A phenylalanine in a loop just beyond a strand is the landmark of this site on a proteinase inhibitor from a flowering plant. A tryptophan and several aliphatic side chains lie nearby, with a short helix to one side. The binder is a nanobody of 125 residues.

The target, possibly one domain of a larger protein: MGDECQGKNSWPELVGFDGQTAAARIESENPNVNAIVVQEGFNVTTDYRCDRVWVWVSKAGKVTETPIIG

The starting nanobody: EVQLVESGGGLVQPGGSLRLSCAASGFTSSIYVTAWFRQAPGKEREGVSGIDTGHGILYYADSVKGRFTISSDNAKNTVYLQMNSLRPEDTAVYYCARDDSTEYRGVLESDMDYWGKGTLVTVSS

Predicted structure:
Amino acid sequence: MGDECQGKNSWPELVGFDGQTAAARIESENPNVNAIVVQEGFNVTTDYRCDRVWVWVSKAGKVTETPIIG
Amino acid sequence: EVQLVESGGGLVQPGGSLRLSCAASGFTSSIYVTAWFRQAPGKEREGVSGIDTGHGILYYADSVKGRFTISSDNAKNTVYLQMNSLRPEDTAVYYCARDDSTEYRGVLESDMDYWGKGTLVTVSS
Repeated sequence: MGDECQGKNSWPELVGFDGQTAAARIESENPNVNAIVVQEGFNVTTDYRCDRVWVWVSKAGKVTETPIIG
Repeated sequence: EVQLVESGGGLVQPGGSLRLSCAASGFTSSIYVTAWFRQAPGKEREGVSGIDTGHGILYYADSVKGRFTISSDNAKNTVYLQMNSLRPEDTAVYYCARDDSTEYRGVLESDMDYWGKGTLVTVSS
């Protein structure tokens, strides 16, 4: 069971933030993840990864849903 | 000098196919995000597809998923967009754009550092 995702895994407080700012804070608060900004309307992979946080943003670059590990 | 040049646009009938190319020159990094955006007359520019070589991720808009395929050829510094089963609503000017920063974050239109001049795709009978 040592393979579960490490550290903070959800950032509901970042909804509405600038995507770049949110991604930087996520990586600061959990150094085990890459936070990847993606504009809404795109499809991404359906796999699950402990080292990745999707940061979904509007066209204006504001976070539109809670970033979580996956 | 840094340059992105799109090619491959043209007139095609519904159901047809086109392959767009985005040739990059003057760039030295093999780690980047390249994406295709399109803009039809009177409409906002929208994202179509993207490729992130650093994270190994391909991106597709819902409206093109299953019909369009993005790929890259690093030896030629070129990103391709294969467009199959084209529809009249795919008519637009297609732009390639690239985020080449050392701290790039993924696919977001406002983060793109470089833009091509566009190539016109017209899907009509």

Numbering runs sequentially along each chain, with no antibody scheme. Every structure and effect here comes from computation, and none has been confirmed by experiment.

At the start, the nanobody's CDR3 pairs backbone to backbone with the target's Val37 and Gln39. CDR2 covers the target's Ile36, Val38, Phe42, Val44 and Trp54, while the framework reaches Asn43 and Lys59. All changes are in the nanobody, and each mutant is compared with the parent, the best design up to that point.

## Position 111

What happens if we change aspartate 111 to tyrosine in CDR3? Predicted affinity increases. The aspartate has no steady partner, whereas the tyrosine hydrogen-bonds to the backbone of the target's Gln20 and lies against Val37. A long ring with a polar tip seems suited to bridging helix and strand. Binder Val107 and Leu108 also gain packing on the target's Val38 and Lys59, respectively. This mutant becomes the parent.

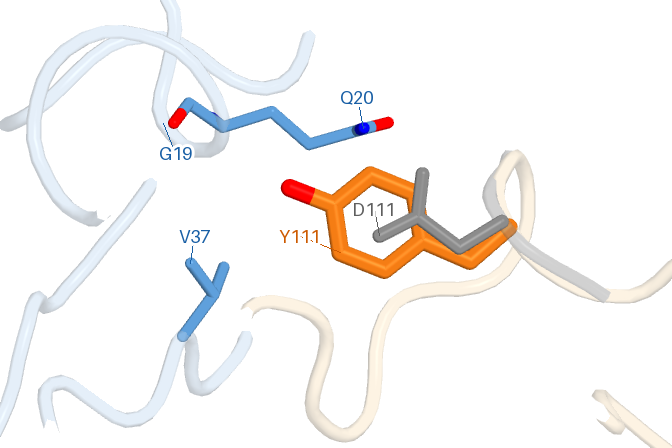
Aspartate 111 to tyrosine near Gly19, Gln20 and Val37, with the old side chain gray, the new one orange and target residues blue. Dashes in these pictures mark polar contacts in a single prediction; only those that persist from model to model count as bonds in the text.

## Positions 104, 107 and 108

How does CDR3 take tyrosine 104 to glycine, valine 107 to isoleucine and leucine 108 to phenylalanine together? Predicted affinity decreases sharply. In the parent, Val107 and Leu108 sit against the target's Val38, Phe42 and Val57, while Tyr104 has no stable contact. The mutant cannot be placed reliably. Crowding is plausible, but no single change can be blamed.

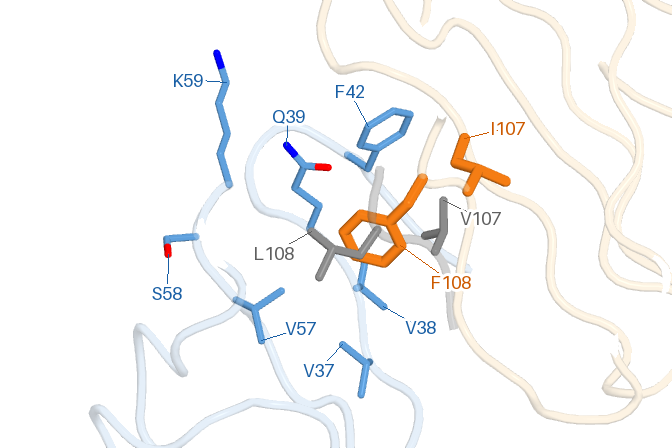
Leucine 108 to phenylalanine and valine 107 to isoleucine, near target Val38, Gln39, Phe42 and Val57.

## Position 108

What about leucine 108 to alanine alone? This is computed to be favorable. Leucine rests on the target's Gln39, Val57 and Lys59, while alanine only grazes Val37, Gln39 and Val57. Binder Tyr59 meanwhile gains contact with the target's Trp54, so shedding bulk may let the nanobody settle better. Ala108 joins Tyr111 in the parent.

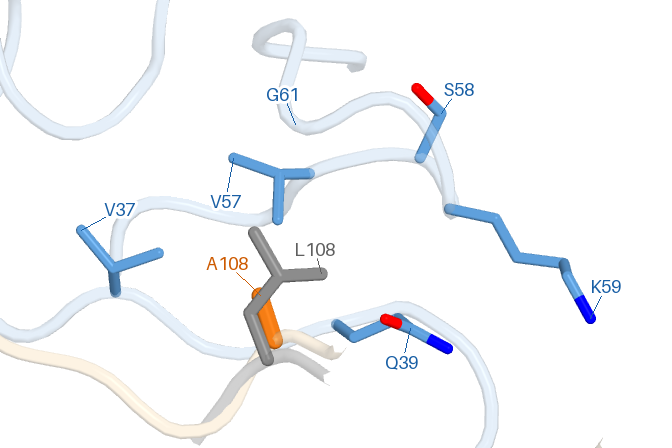
Leucine 108 to alanine, with target Val37, Gln39, Val57 and Lys59.

## Position 107

Suppose we change valine 107 to lysine? Predicted affinity decreases steeply, and no dependable binding pose emerges. The valine pairs its backbone with the target's strand and presses its side chain against Val38 and Phe42. A long, charged chain probably fits poorly in that hydrophobic spot.

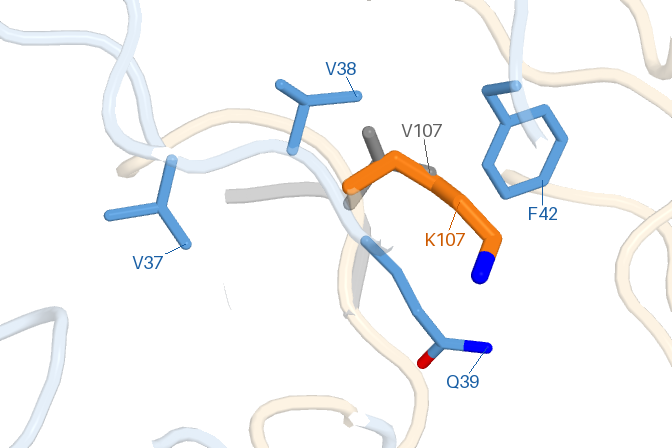
Valine 107 to lysine beside target Val37, Val38, Gln39 and Phe42.

## Position 105

What follows from arginine 105 to glycine in CDR3? Predicted affinity holds steady. In this parent the arginine merely brushes the target's Gln20, and glycine just skims Ile36 and Val37. Binder Tyr104 picks up contact with the target's Ala24. The long side chain appears dispensable, but the parent stays.

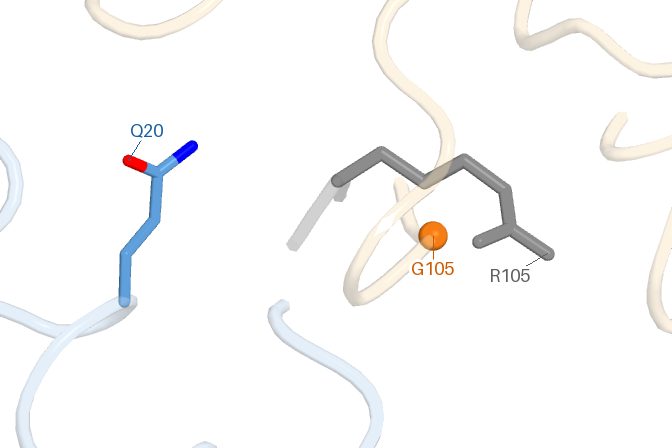
Arginine 105 to glycine near target Gln20.

## Glutamate at 111

Does tyrosine 111 to glutamate make a difference? Predicted affinity is essentially unchanged. Tyrosine bonds to the backbone of the target's Gly19, Gln20 and Gly61, while glutamate bonds and packs only with Gln20. The salt bridge from binder Glu44 to target Lys59 also disappears. Compensation may come from binder Tyr104, now against the helix at Ala24 and Glu27. We keep the tyrosine.

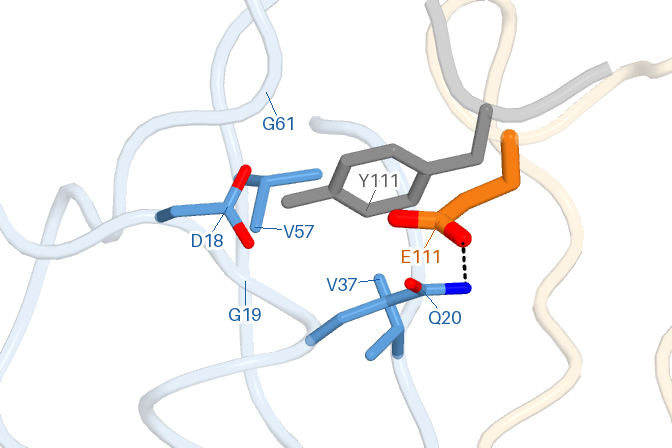
Tyrosine 111 to glutamate among target Gly19, Gln20, Val37 and Gly61.

## Glutamate at 107

And valine 107 to glutamate? This is computed to be strongly unfavorable. The backbone bonds to the target's Val37 and Gln39 survive, as does contact with Phe42, but packing on Val38 is lost. Both charges have now fared badly here, suggesting that backbone pairing needs the support of a nonpolar side chain.

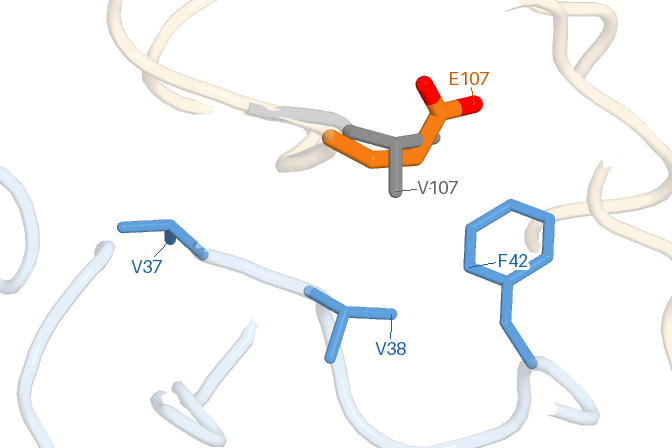
Valine 107 to glutamate beside target Val37, Val38 and Phe42.

## Positions 59, 106 and 108

What if we combine tyrosine 59 to glutamine in CDR2 with glycine 106 to valine and alanine 108 to glutamine in CDR3? Predicted affinity decreases greatly, with no trustworthy pose. The parent's Tyr59 covers the target's Val38, Phe42, Val44 and Trp54, while Gly106 and Ala108 lightly touch the strand. The mutant removes a ring and enlarges both small residues, and we cannot separate these effects.

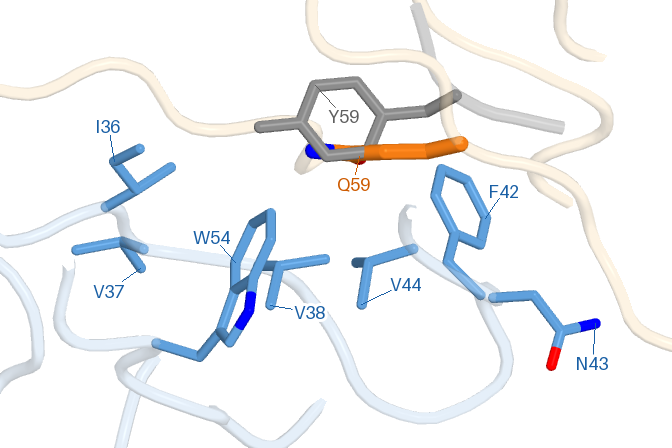
Tyrosine 59 to glutamine, with target Val38, Phe42, Val44 and Trp54.

## Position 50

How does glycine 50 to leucine fare in CDR2? It is computed to be highly unfavorable. Either residue makes only glancing contact with the target's Phe42, but binder Tyr111 loses its bond to the backbone of target Gln20. The leucine may disturb the nanobody's own loop packing, though the contacts do not establish this.

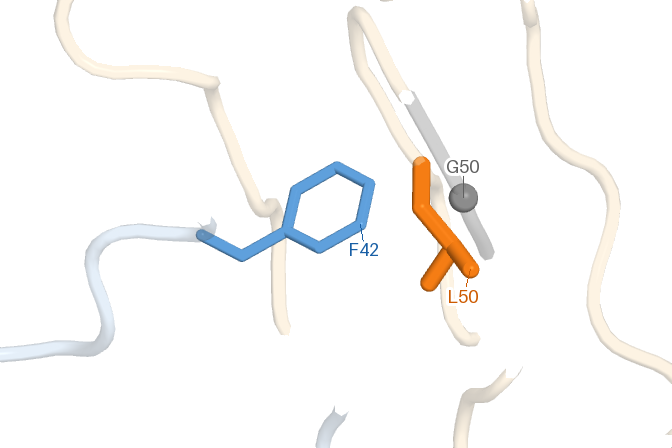
Glycine 50 to leucine near target Phe42.

## Position 104

What does tyrosine 104 to tryptophan do in CDR3? Predicted affinity stays about level. The tyrosine lies on the target's Ile36, and the tryptophan lies on Gln20 instead. One packing contact apparently substitutes for another, and the parent stands.

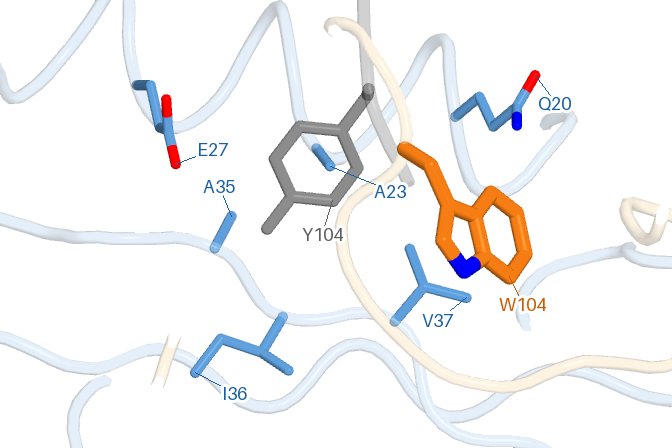
Tyrosine 104 to tryptophan, with target Gln20, Ala23, Glu27 and Ile36.

## Position 55

Now consider histidine 55 to glutamine in CDR2: does it matter? The change is computed to be neutral. Both residues lean on the target's Ile36, and glutamine adds a hydrogen bond to Asn34. Such a bond may gain little over bonding to water. Histidine stays.

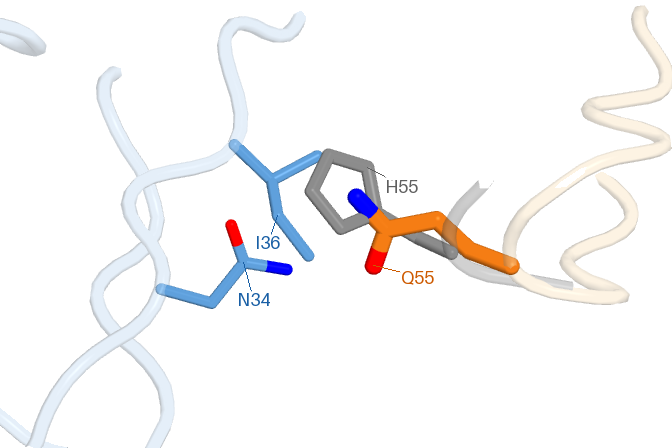
Histidine 55 to glutamine beside target Asn34 and Ile36.

## Position 99

What comes of aspartate 99 to glutamate in CDR3? Predicted affinity hardly moves. Neither acid holds a steady contact with the target, so the extra methylene evidently brings no partner within reach. The parent is unchanged.

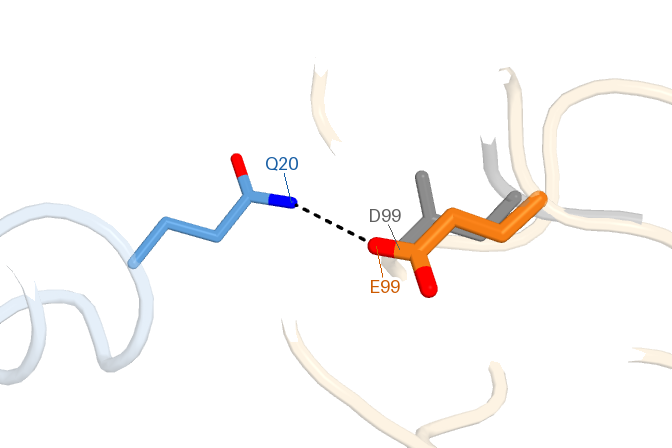
Aspartate 99 to glutamate near target Gln20.

## Positions 57, 99 and 104

What if isoleucine 57 to leucine in CDR2 accompanies aspartate 99 to lysine and tyrosine 104 to leucine in CDR3? Predicted affinity remains similar. Leu57 covers the target's Ile36 and Trp54 just as isoleucine does. Lys99 only brushes the target's Gln20, and Leu104 gives up the tyrosine's contact with Ile36. These shifts seem minor or offsetting, and none is kept.

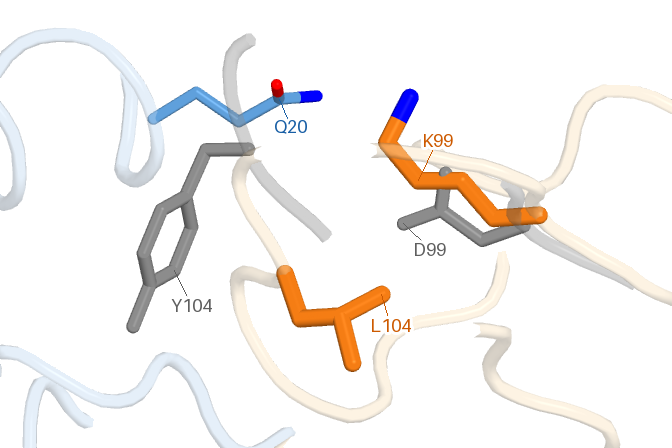
Tyrosine 104 to leucine and aspartate 99 to lysine near target Gln20, with the old binder laid onto the new pose.

## Positions 59, 106 and 111

How about tyrosine 59 to arginine, glycine 106 to asparagine and tyrosine 111 to arginine? The set is computed to be very unfavorable, and its pose is uncertain. It replaces the rings lying on the target's Phe42 patch and beside Gln20 with positive charges, and adds bulk next to Val37. Any of these could contribute.

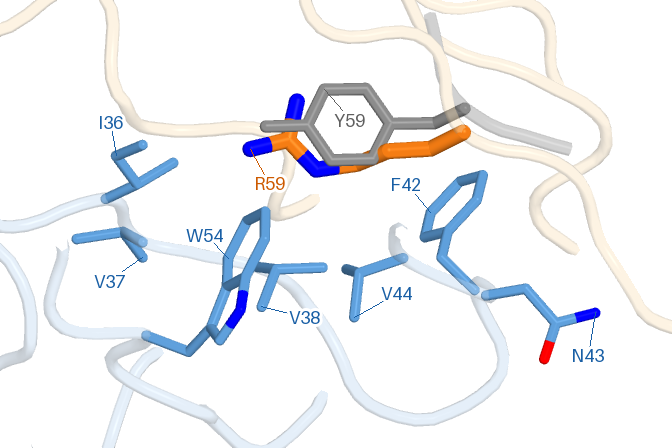
Tyrosine 59 to arginine, with target Val38, Phe42, Val44 and Trp54.

## Positions 57, 104 and 111

Where do isoleucine 57 to leucine, tyrosine 104 to phenylalanine and tyrosine 111 to glutamate leave us? Predicted affinity is about the same. Leu57 preserves the isoleucine's contacts, and Phe104 moves from the target's Ile36 to Ala23, Ala24 and Glu27, bonding through the backbone to Gln20. Glu111 again holds only Gln20, and the salt bridge to target Lys59 is lost. Gains and losses appear to balance, so the parent remains.

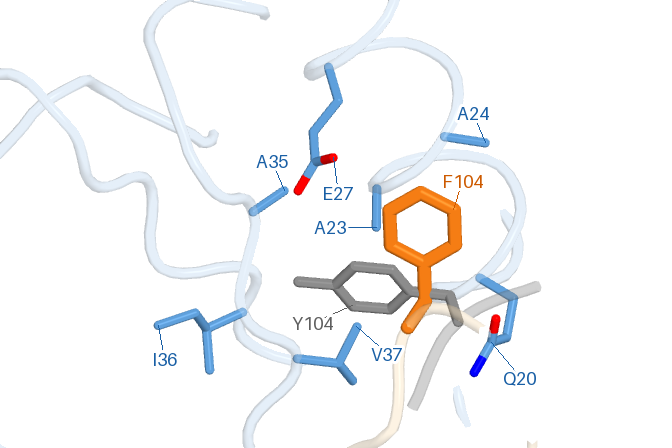
Tyrosine 104 to phenylalanine, with target Gln20, Ala23, Ala24, Glu27 and Ile36.

## Positions 99, 102 and 105

What do aspartate 99 to lysine, threonine 102 to tyrosine and arginine 105 to glycine do together in CDR3? Predicted affinity increases. Lys99 hydrogen-bonds to the target's Gln20, which the aspartate does not. Position 102 stays out of steady contact, and Gly105 only skims the strand. Binder Tyr104 now meets the target's Ala24 and Glu27 and pairs its backbone with Val37.

Glycine may help the loop reseat, but it was neutral alone, and Lys99 appeared in a neutral mutant too. The credit belongs to the combination, which becomes the parent.

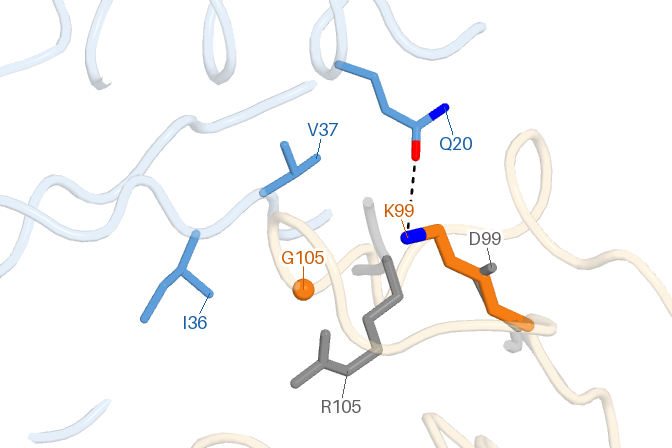
Arginine 105 to glycine and aspartate 99 to lysine near target Gln20, Ile36 and Val37, with the old binder laid onto the new pose.

## Glutamine at 108

What is the effect of alanine 108 to glutamine? Predicted affinity decreases. Alanine sits against the target's Gln39, whereas glutamine contacts Val57. Binder Lys99 loses its bond to target Gln20, Gly106 its pairing with Val37, and Glu109 its packing on Lys59. As with leucine, a larger side chain seems to hinder the loop's seating.

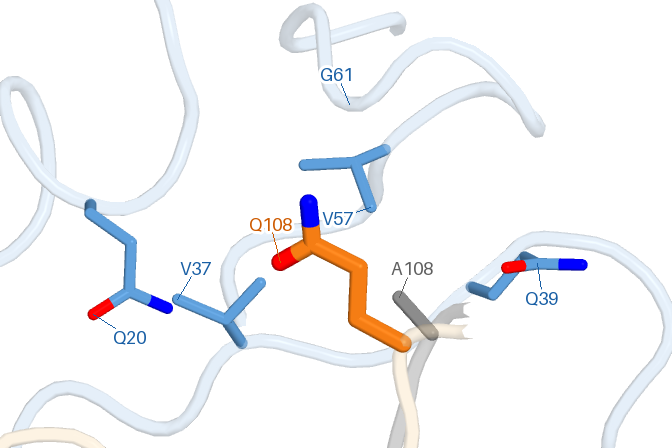
Alanine 108 to glutamine, with target Val37, Gln39 and Val57.

## Methionine at 59, threonine at 106 and 108

And if we make tyrosine 59 to methionine, glycine 106 to threonine and alanine 108 to threonine? Predicted affinity decreases markedly. Met59 keeps the target's Val38, Phe42 and Val44 but misses Trp54. Thr106 retains the pairing with Val37 and adds a hydrogen bond and packing there. Thr108 shifts from Gln39 to Val57, and the Lys99 bond to target Gln20 disappears. This echoes Gln108, although the cause is not isolated.

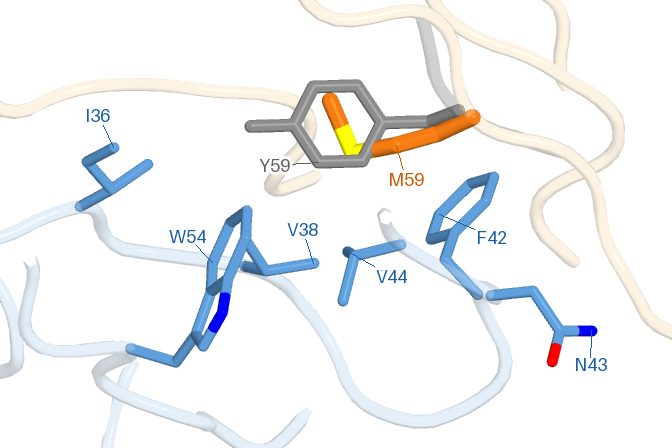
Tyrosine 59 to methionine, with target Val38, Phe42, Val44 and Trp54.

## Threonine at 59

What about tyrosine 59 to threonine by itself? It is computed to be roughly neutral. Of the hydrophobic patch, threonine reaches only the target's Phe42, and binder Tyr104 and Gly106 lose their pairing with Val37. New bonds from binder Gly105 to target Gln20 and from Ser110 to Ala60 may compensate. The ring thus looks replaceable, which turns suspicion toward the other changes in the earlier mutants at this position. The parent stays.

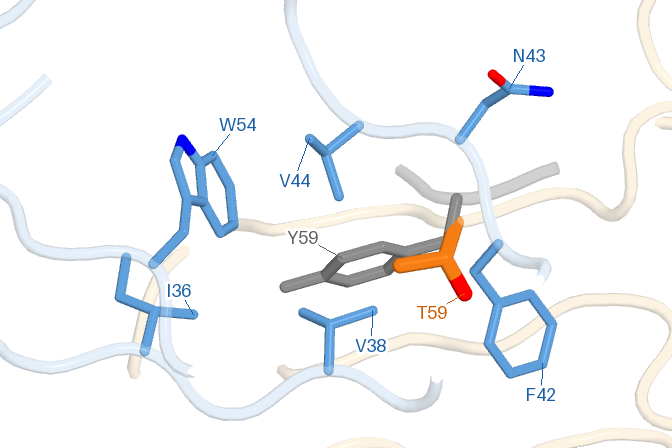
Tyrosine 59 to threonine, with target Val38, Phe42, Val44 and Trp54.

## What the target wants

The best design carries Lys99, Tyr102, Gly105, Ala108 and Tyr111. Its predicted affinity is far above that of the start, and its modelled interface is moderately confident.

Its sequence: EVQLVESGGGLVQPGGSLRLSCAASGFTSSIYVTAWFRQAPGKEREGVSGIDTGHGILYYADSVKGRFTISSDNAKNTVYLQMNSLRPEDTAVYYCARKDSYEYGGVAESYMDYWGKGTLVTVSS

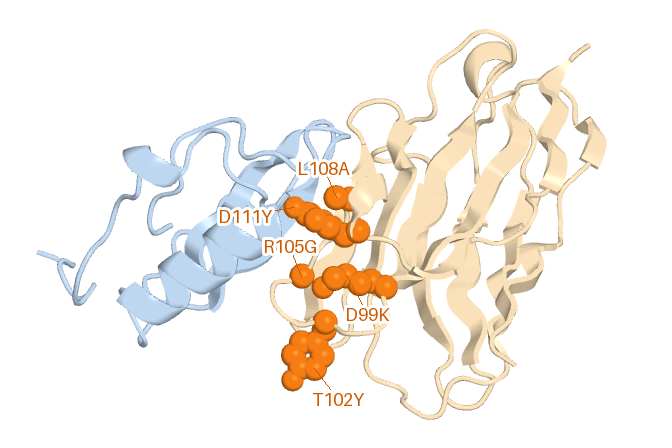
The final complex, with the target pale blue, the binder pale orange and side chains that differ from the start as orange spheres.

The predictions favor a CDR3 whose backbone follows the target's Val37 and Gln39, with nonpolar valine at 107 against Phe42 and a small alanine at 108. Toward the helix, they favor Tyr111 over aspartate, with glutamate a comparable option, and Lys99 together with Tyr102 and Gly105. Position 104 tolerates other rings.

In CDR2, a hydrophobic residue at 57 covers the target's Ile36 and Trp54, while 55 accepts glutamine and 59 accepts threonine. The framework's contacts with target Asn43 and Lys59 complete the interface, though those binder positions were never varied.

The predictions argue against either charge at 107, larger side chains at 108 and leucine at 50. Glycine is also the cautious choice at 106, since every mutant replacing it fared much worse, although always alongside other changes.